Minibinder variants against an Algoriphagus DUF3347 domain-containing protein

The starting design is a 92-residue helical minibinder that rests its second and fourth helices against a loop and an adjoining helix of its target, a DUF3347 domain-containing protein from Algoriphagus. All structures and binding effects here are computed, not measured.

Target sequence: MNKLKLILGFALFFFLASNVNAQSIPSVKTPKMNIPEMDLSTQVLGILNTTDGLGLNSDQKDKLTKENSSFVDQLMNISKSGKSDDDKKAAFLGLKNNRTKFLTSLLGNDLFKKYSGQILKSINPLKSKLGLAALAF

Starting binder: SIEEAIAEAFLEILRKAVKRNMEPKEIADYFQTFYVAAVNIPLSFLLRFEKRAKKELKKLKKKAEGDSQKRIIVRYLEKLTESMFKQLKELQ

Target residues are always labelled as such, and all others belong to the binder. On helix 2, Phe31, Gln32, Tyr35 and Val39 cover the target loop from Pro31 to Met33. Helix 4, from Tyr76 to Gln87, follows the same target loop between Met33 and Met38, while Ser68 and Ile72 reach the target helix. Each design is made from and compared with the template, meaning the best design so far.

Design 1 carries p.Thr33Phe and p.Ala37Tyr and is predicted to bind about as well as the start. These helix 2 positions originally graze target Leu16 and Leu12. In a shifted pose, Phe33 grazes target Leu12 and Tyr37 rests on target Leu8, but Gln32 loses its hydrogen bond to the target Pro31 backbone. Gain and loss may cancel, and neither mutation is kept.

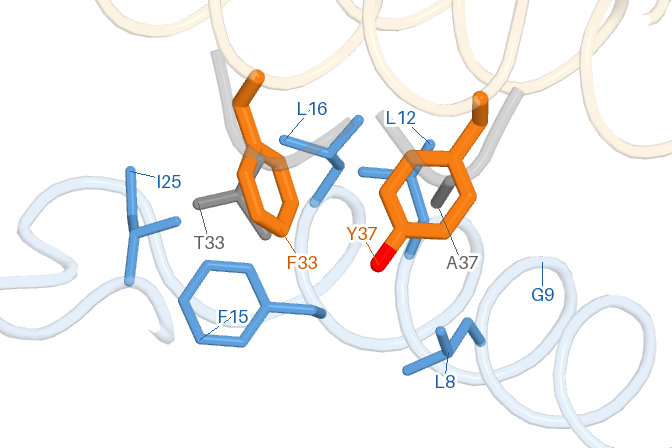
p.Thr33Phe and p.Ala37Tyr near target Leu8, Leu12 and Leu16, with old side chains gray, new ones orange and target residues blue. Throughout, dashed lines are the polar contacts of just the one model drawn; the text counts only contacts that most of the models share.

For design 2, p.Ile13Phe, the predicted binding verdict is steady. This helix 1 position makes no lasting target contact with either hydrophobic side chain, and the template stays.

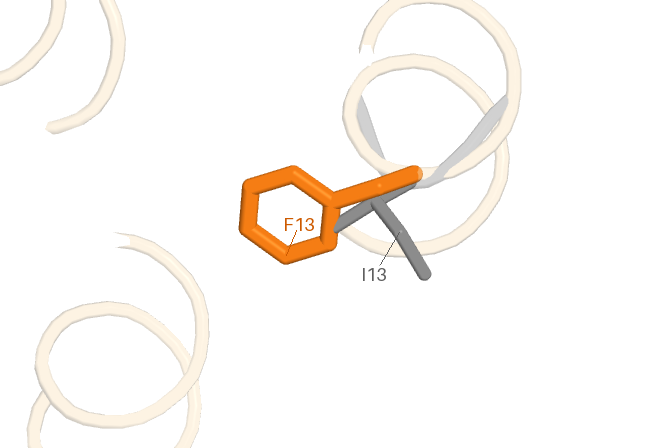
p.Ile13Phe, with no target residue close enough to draw.

Looking at p.Glu8Arg, p.Ala9Val and p.Leu80Glu in design 3, the computed verdict is unfavorable. No reliable pose emerges. In the template, Glu8 lies off the interface, Ala9 brushes target Leu8 and Leu80 sits against target Pro36. A charge beside that nonpolar ring may be costly, though the mutations are not separated.

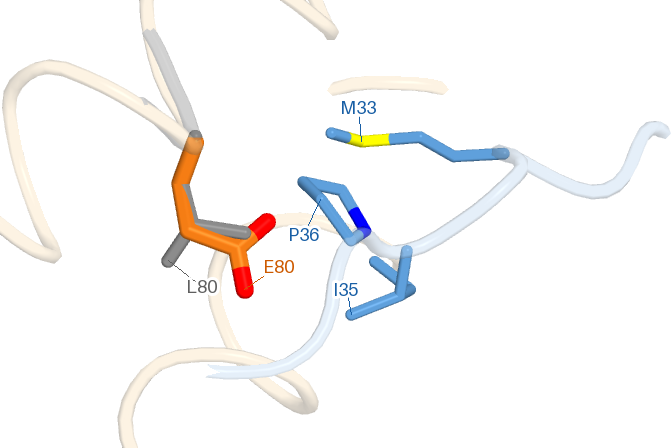
p.Leu80Glu laid onto the template pose, beside target Met33, Ile35 and Pro36.

As a result of p.Tyr35Phe and p.Gln87Phe in design 4, predicted affinity decreases. Tyr35 normally lies across target Pro31, Lys32 and Met33, and Gln87 hydrogen-bonds to the target Asn34 backbone. Both mutations remove polar groups, but the variant cannot be placed with confidence, and either could be responsible.

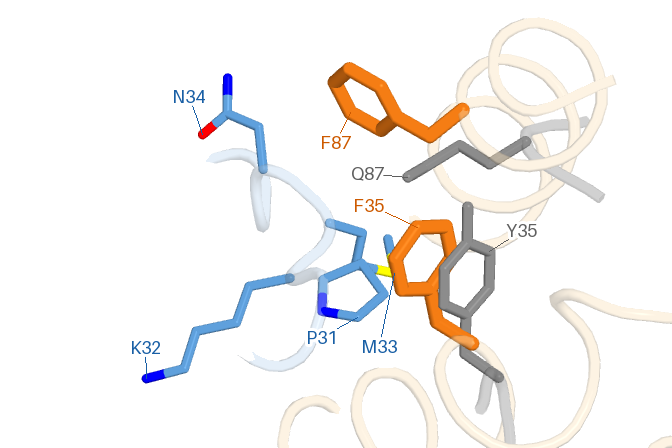
p.Tyr35Phe and p.Gln87Phe with target Pro31 through Asn34.

With p.Phe31Met and p.Leu80Phe in place, design 5 is expected to bind worse. The original side chains meet target Met33 and Pro36, respectively, and the new pose is uncertain. Both replacements are hydrophobic, which suggests that shape matters at one or both sites.

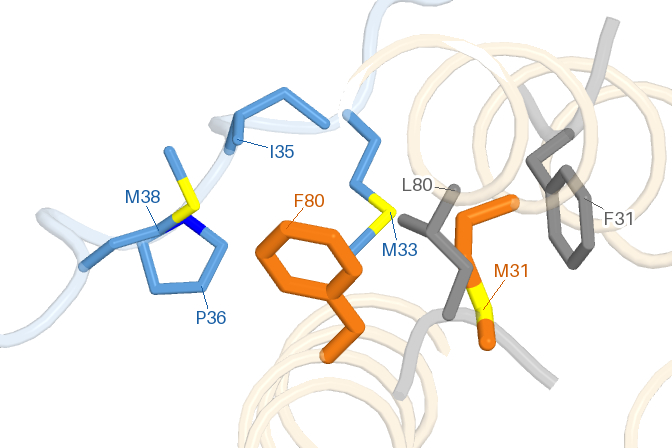
p.Phe31Met and p.Leu80Phe near target Met33, Ile35, Pro36 and Met38.

The modelled verdict for design 6, p.Glu8Ile, is no real change. Neither the acidic nor the nonpolar side chain engages the target from helix 1, and the start remains the template.

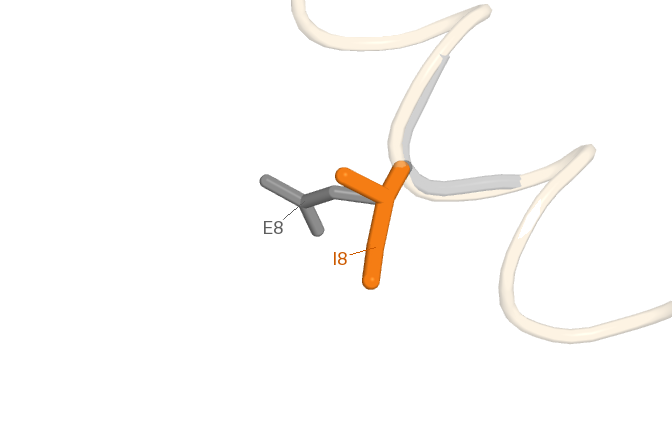
p.Glu8Ile, with no target residue in drawing range.

Looking at p.Ile13Phe, p.Pro24Phe and p.Gln69Asn in design 7, the predicted verdict is favorable. Pro24, at the start of helix 2, only skims target Met38, whereas Phe24 lies on target Thr42 and Gly46, where glycine plausibly leaves room for a ring. Gln69 has no stable contact, but Asn69 hydrogen-bonds to target Asn49 and makes a backbone hydrogen bond with target Ser69.

The pose shifts, so that Glu23 bonds to target Thr51, close to the like charge of target Asp52, and Lys79 releases the target Glu37 backbone. Phe13 remains off the interface and is neutral alone, making the other two the likelier contributors. All three enter the template.

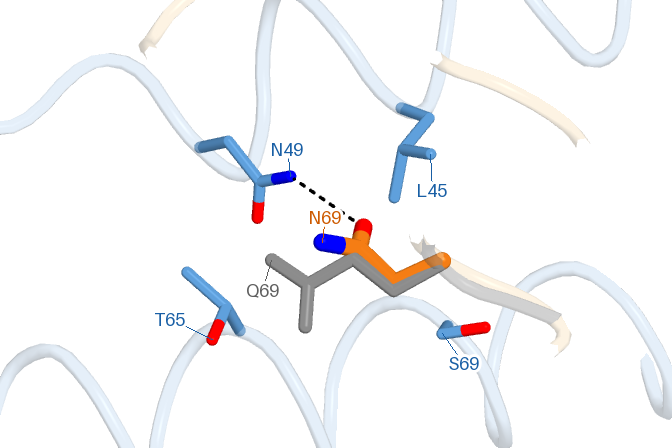
p.Gln69Asn with target Leu45, Asn49, Thr65 and Ser69, the old binder laid onto the new pose.

With p.Gln32Asp, p.Tyr35Val and p.Ser68Lys in design 8, computed affinity falls sharply. No dependable pose is found. Aspartate cannot donate Gln32's hydrogen bonds to the backbone of target Pro31 and Met33, valine offers that loop less surface than Tyr35, and lysine replaces a serine now bonded to target Asp73. Any of these could contribute.

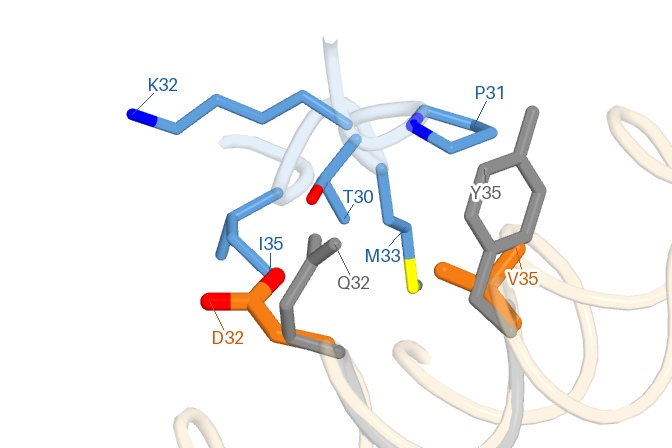
p.Gln32Asp and p.Tyr35Val laid onto the template pose, beside target Pro31, Lys32 and Met33.

Design 9, with p.Leu47Glu and p.Ile72His in place, is predicted to bind better. His72 keeps isoleucine's contact with target Leu45 and adds a hydrogen bond to target Asp73. Arg71 gains a salt bridge to that aspartate and Lys79 regains the target Glu37 backbone, while Glu23 lets go of target Asn49 and Thr51. Position 47, on helix 3, stays out of contact, so His72 is the more likely cause. Both mutations carry forward.

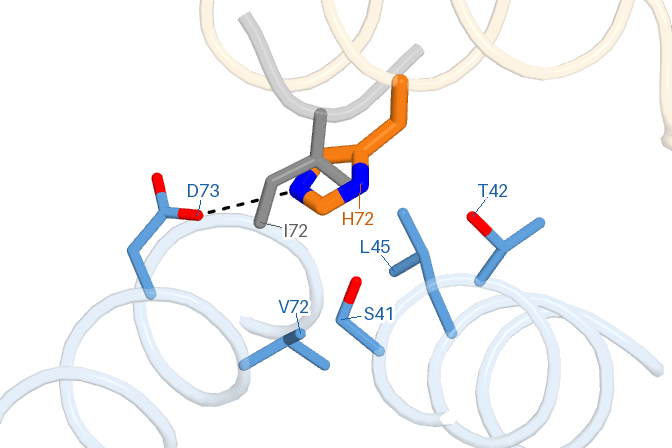
p.Ile72His among target Ser41, Leu45, Val72 and Asp73.

For design 10, p.Phe24Thr with p.Ser68Asn, predicted binding is much worsened. In the template, Phe24 covers target Thr42, Leu45 and Gly46, and Ser68 fits against target Ser69 while bonding to target Asp73. Losing the ring or crowding the serine's site could explain the drop, but the variant's placement is unresolved.

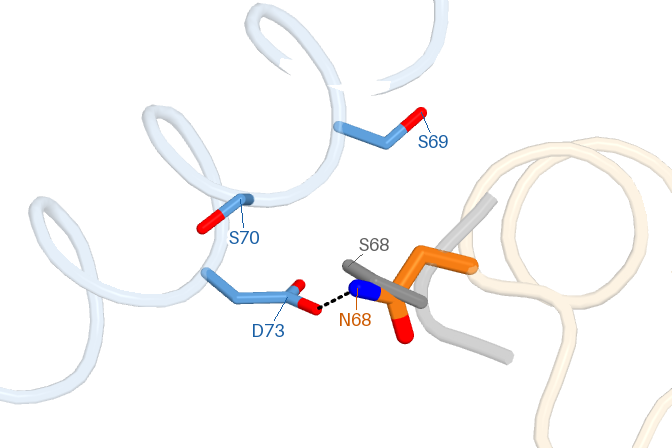
p.Ser68Asn beside target Ser69, Ser70 and Asp73.

Looking at p.His72Arg in design 11, the computed verdict is strongly unfavorable. Histidine touches target Leu45 and bonds to target Asp73, whereas arginine yields no trustworthy pose. Although its charge complements the aspartate, a long flexible chain seems a poor substitute for a ring here.

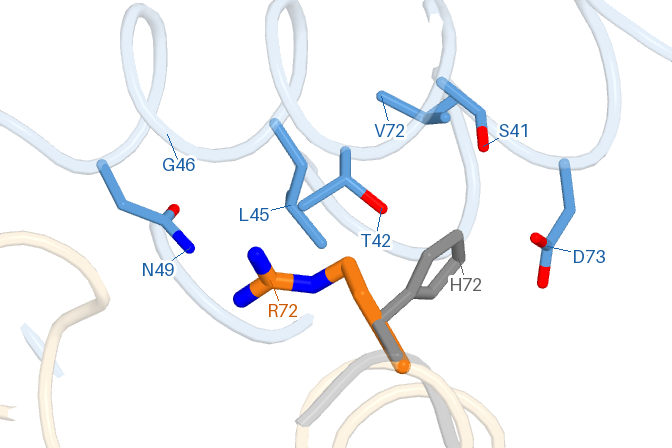
p.His72Arg laid onto the template pose, near target Leu45, Val72 and Asp73.

As a result of p.Phe24Leu in design 12, modelled affinity decreases. Leucine contacts target Met38 instead of target Thr42, Leu45 and Gly46, and the salt bridge between Arg75 and target Asp39 disappears. A flat ring appears to suit this helix surface better than a branched chain does.

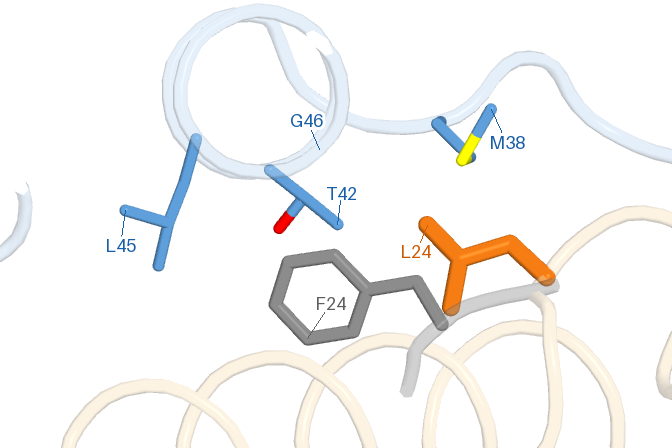
p.Phe24Leu with target Met38, Thr42, Leu45 and Gly46.

With p.His72Tyr in place, design 13 is expected to bind far better. Tyrosine retains the contact with target Leu45 and the hydrogen bond to target Asp73, and extends the packing to target Ser41, Ser69, Val72 and Asp73. Its larger ring probably fills the space between the target helices while still offering a polar group. Elsewhere, Phe24 loses target Leu45, and Lys79 trades its bond to target Glu37 for contact with target Met38. This design becomes the template.

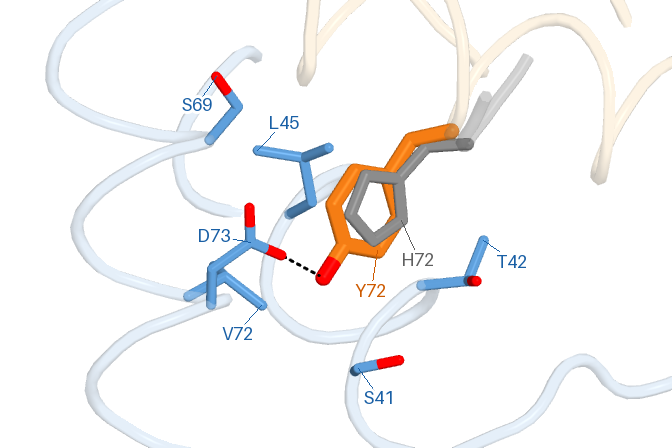
p.His72Tyr among target Ser41, Leu45, Ser69, Val72 and Asp73.

For design 14, p.Tyr72Lys, the predicted verdict is greatly worsened binding. Lysine still reaches target Leu45, hydrogen-bonds to target Ser69 and forms a salt bridge with target Asp73, but the ring's broad packing is gone. As with arginine, opposite charge apparently cannot make up for fit.

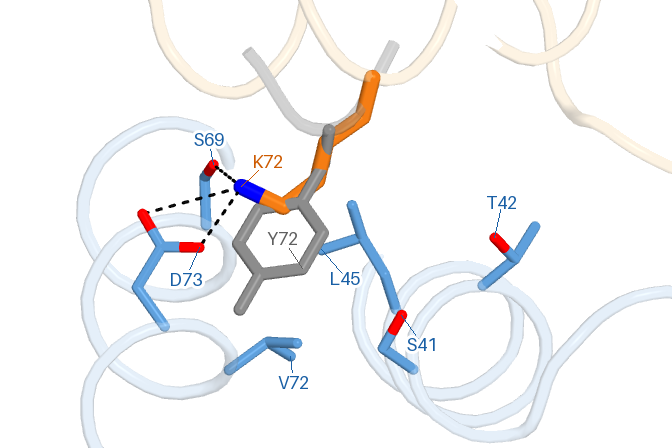
p.Tyr72Lys near target Leu45, Ser69 and Asp73.

Looking at p.Arg75Leu and p.Ser83Trp in design 15, the modelled verdict is strongly unfavorable. Leu75 gives up arginine's salt bridge to target Asp39 and hydrogen bond to target Ser41. Trp83 keeps serine's contact with target Pro36, adds target Met33 and bonds to the target Asn34 backbone. The lost polar links or an accompanying shift in pose may outweigh these gains, but neither mutation is tested alone.

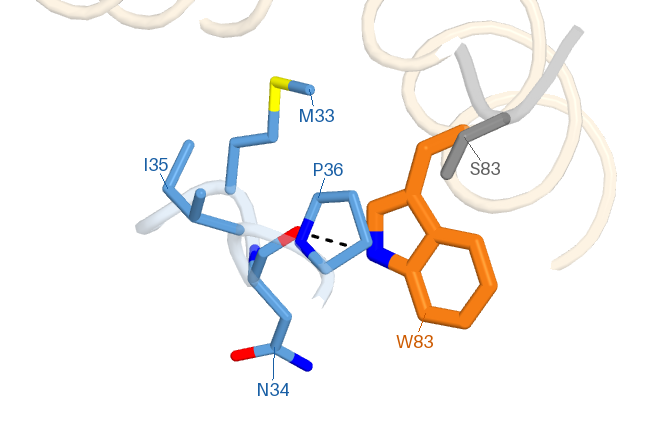
p.Ser83Trp beside target Met33 through Pro36.

Following p.Phe24Ile and p.Ala28Leu in design 16, predicted affinity drops steeply. Leu28 presses on target Ile35, which alanine hardly reaches, but Ile24 loses the ring's hold on target Thr42 and Gly46. Arg75 again parts from target Asp39. The resemblance to design 12 points toward position 24 without clearing Leu28.

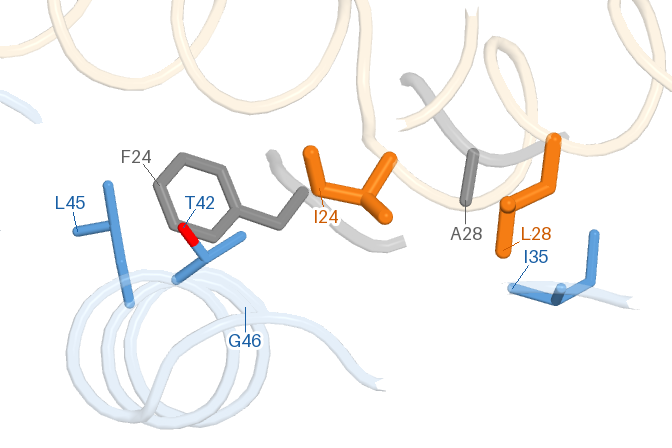
p.Phe24Ile and p.Ala28Leu with target Ile35, Thr42, Leu45 and Gly46.

With p.Leu80Gln in place, design 17 is predicted to bind worse. Both side chains rest on target Pro36, so the contacts do not explain the decline. Partly burying a polar amide is one possible cost.

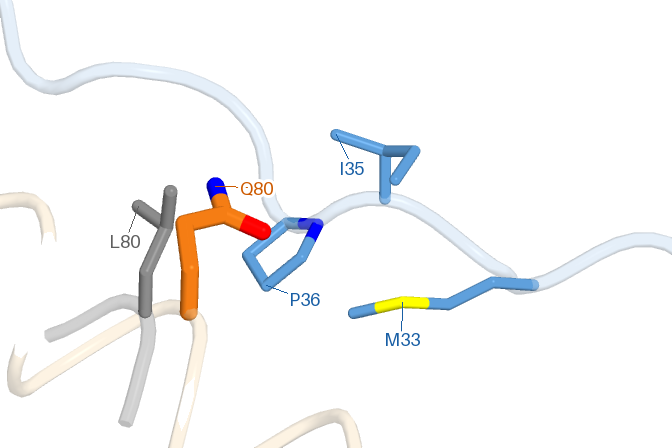
p.Leu80Gln beside target Met33, Ile35 and Pro36.

For design 18, p.Lys16Ile with p.Leu91Ala, the computed verdict is steady. These positions, on helices 1 and 4, have no persistent target contact before or after, and the template is unchanged.

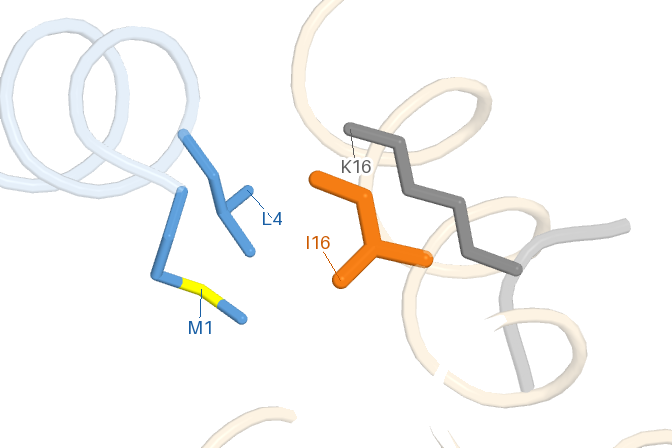
p.Lys16Ile with target Met1 and Leu4.

Looking at p.Ala28Val, p.Asn69Ser and p.Gln87His in design 19, the predicted verdict is highly unfavorable. Val28 firms up the contact with target Ile35, but the binder's new Ser69 bonds to target Ser69 without reaching target Asn49. His87 touches target Met33 and Asn34 yet lacks glutamine's bond to the backbone. Gln32 and Val39 also lose links to target Pro31. The lost hydrogen bonds may matter, though no single mutation can be blamed.

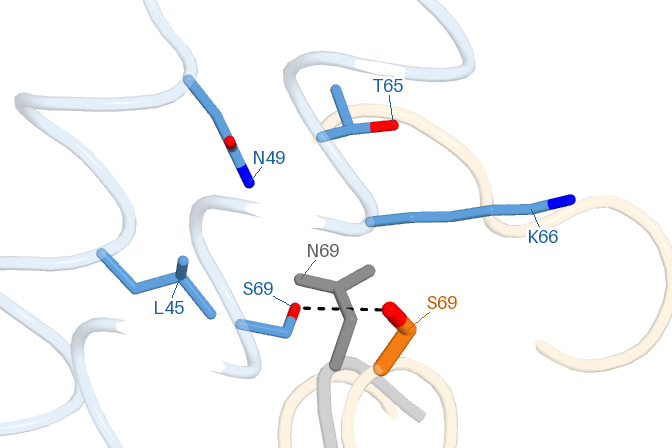
p.Asn69Ser near target Asn49, Thr65 and Ser69.

The best design overall is design 13, which has a confidently modelled interface and is predicted to bind far better than the start. It differs from the start by p.Ile13Phe, p.Pro24Phe, p.Leu47Glu, p.Gln69Asn and p.Ile72Tyr.

Final binder: SIEEAIAEAFLEFLRKAVKRNMEFKEIADYFQTFYVAAVNIPLSFLERFEKRAKKELKKLKKKAEGDSNKRYIVRYLEKLTESMFKQLKELQ

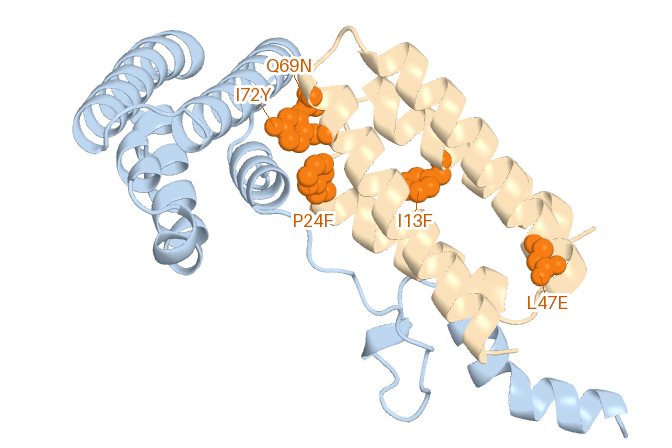
The whole final complex, with the target pale blue, the binder pale orange and side chains that differ from the start as orange spheres.

Against this target's helices, the predictions favor aromatic side chains: tyrosine at 72, combining broad packing with a hydrogen bond to target Asp73, and phenylalanine at 24, over target Thr42 and Gly46. Against target Pro36 in the loop, they favor leucine at 80. Single mutations support each of these choices.

With less certainty, since the evidence comes from combined mutations, the predictions favor keeping Gln32 and Gln87 as hydrogen-bond partners for the loop backbone, and Phe31 and Tyr35 as aromatic cover around target Met33. The same holds for the polar links from Ser68, Asn69 and Arg75 to target Asp73, Asn49 and Asp39, respectively. They argue against long basic side chains at 72, smaller nonaromatic ones at 24 and polar ones at 80, and against trading established polar links for extra packing. Mutations confined to positions off the interface leave predicted binding about where it is.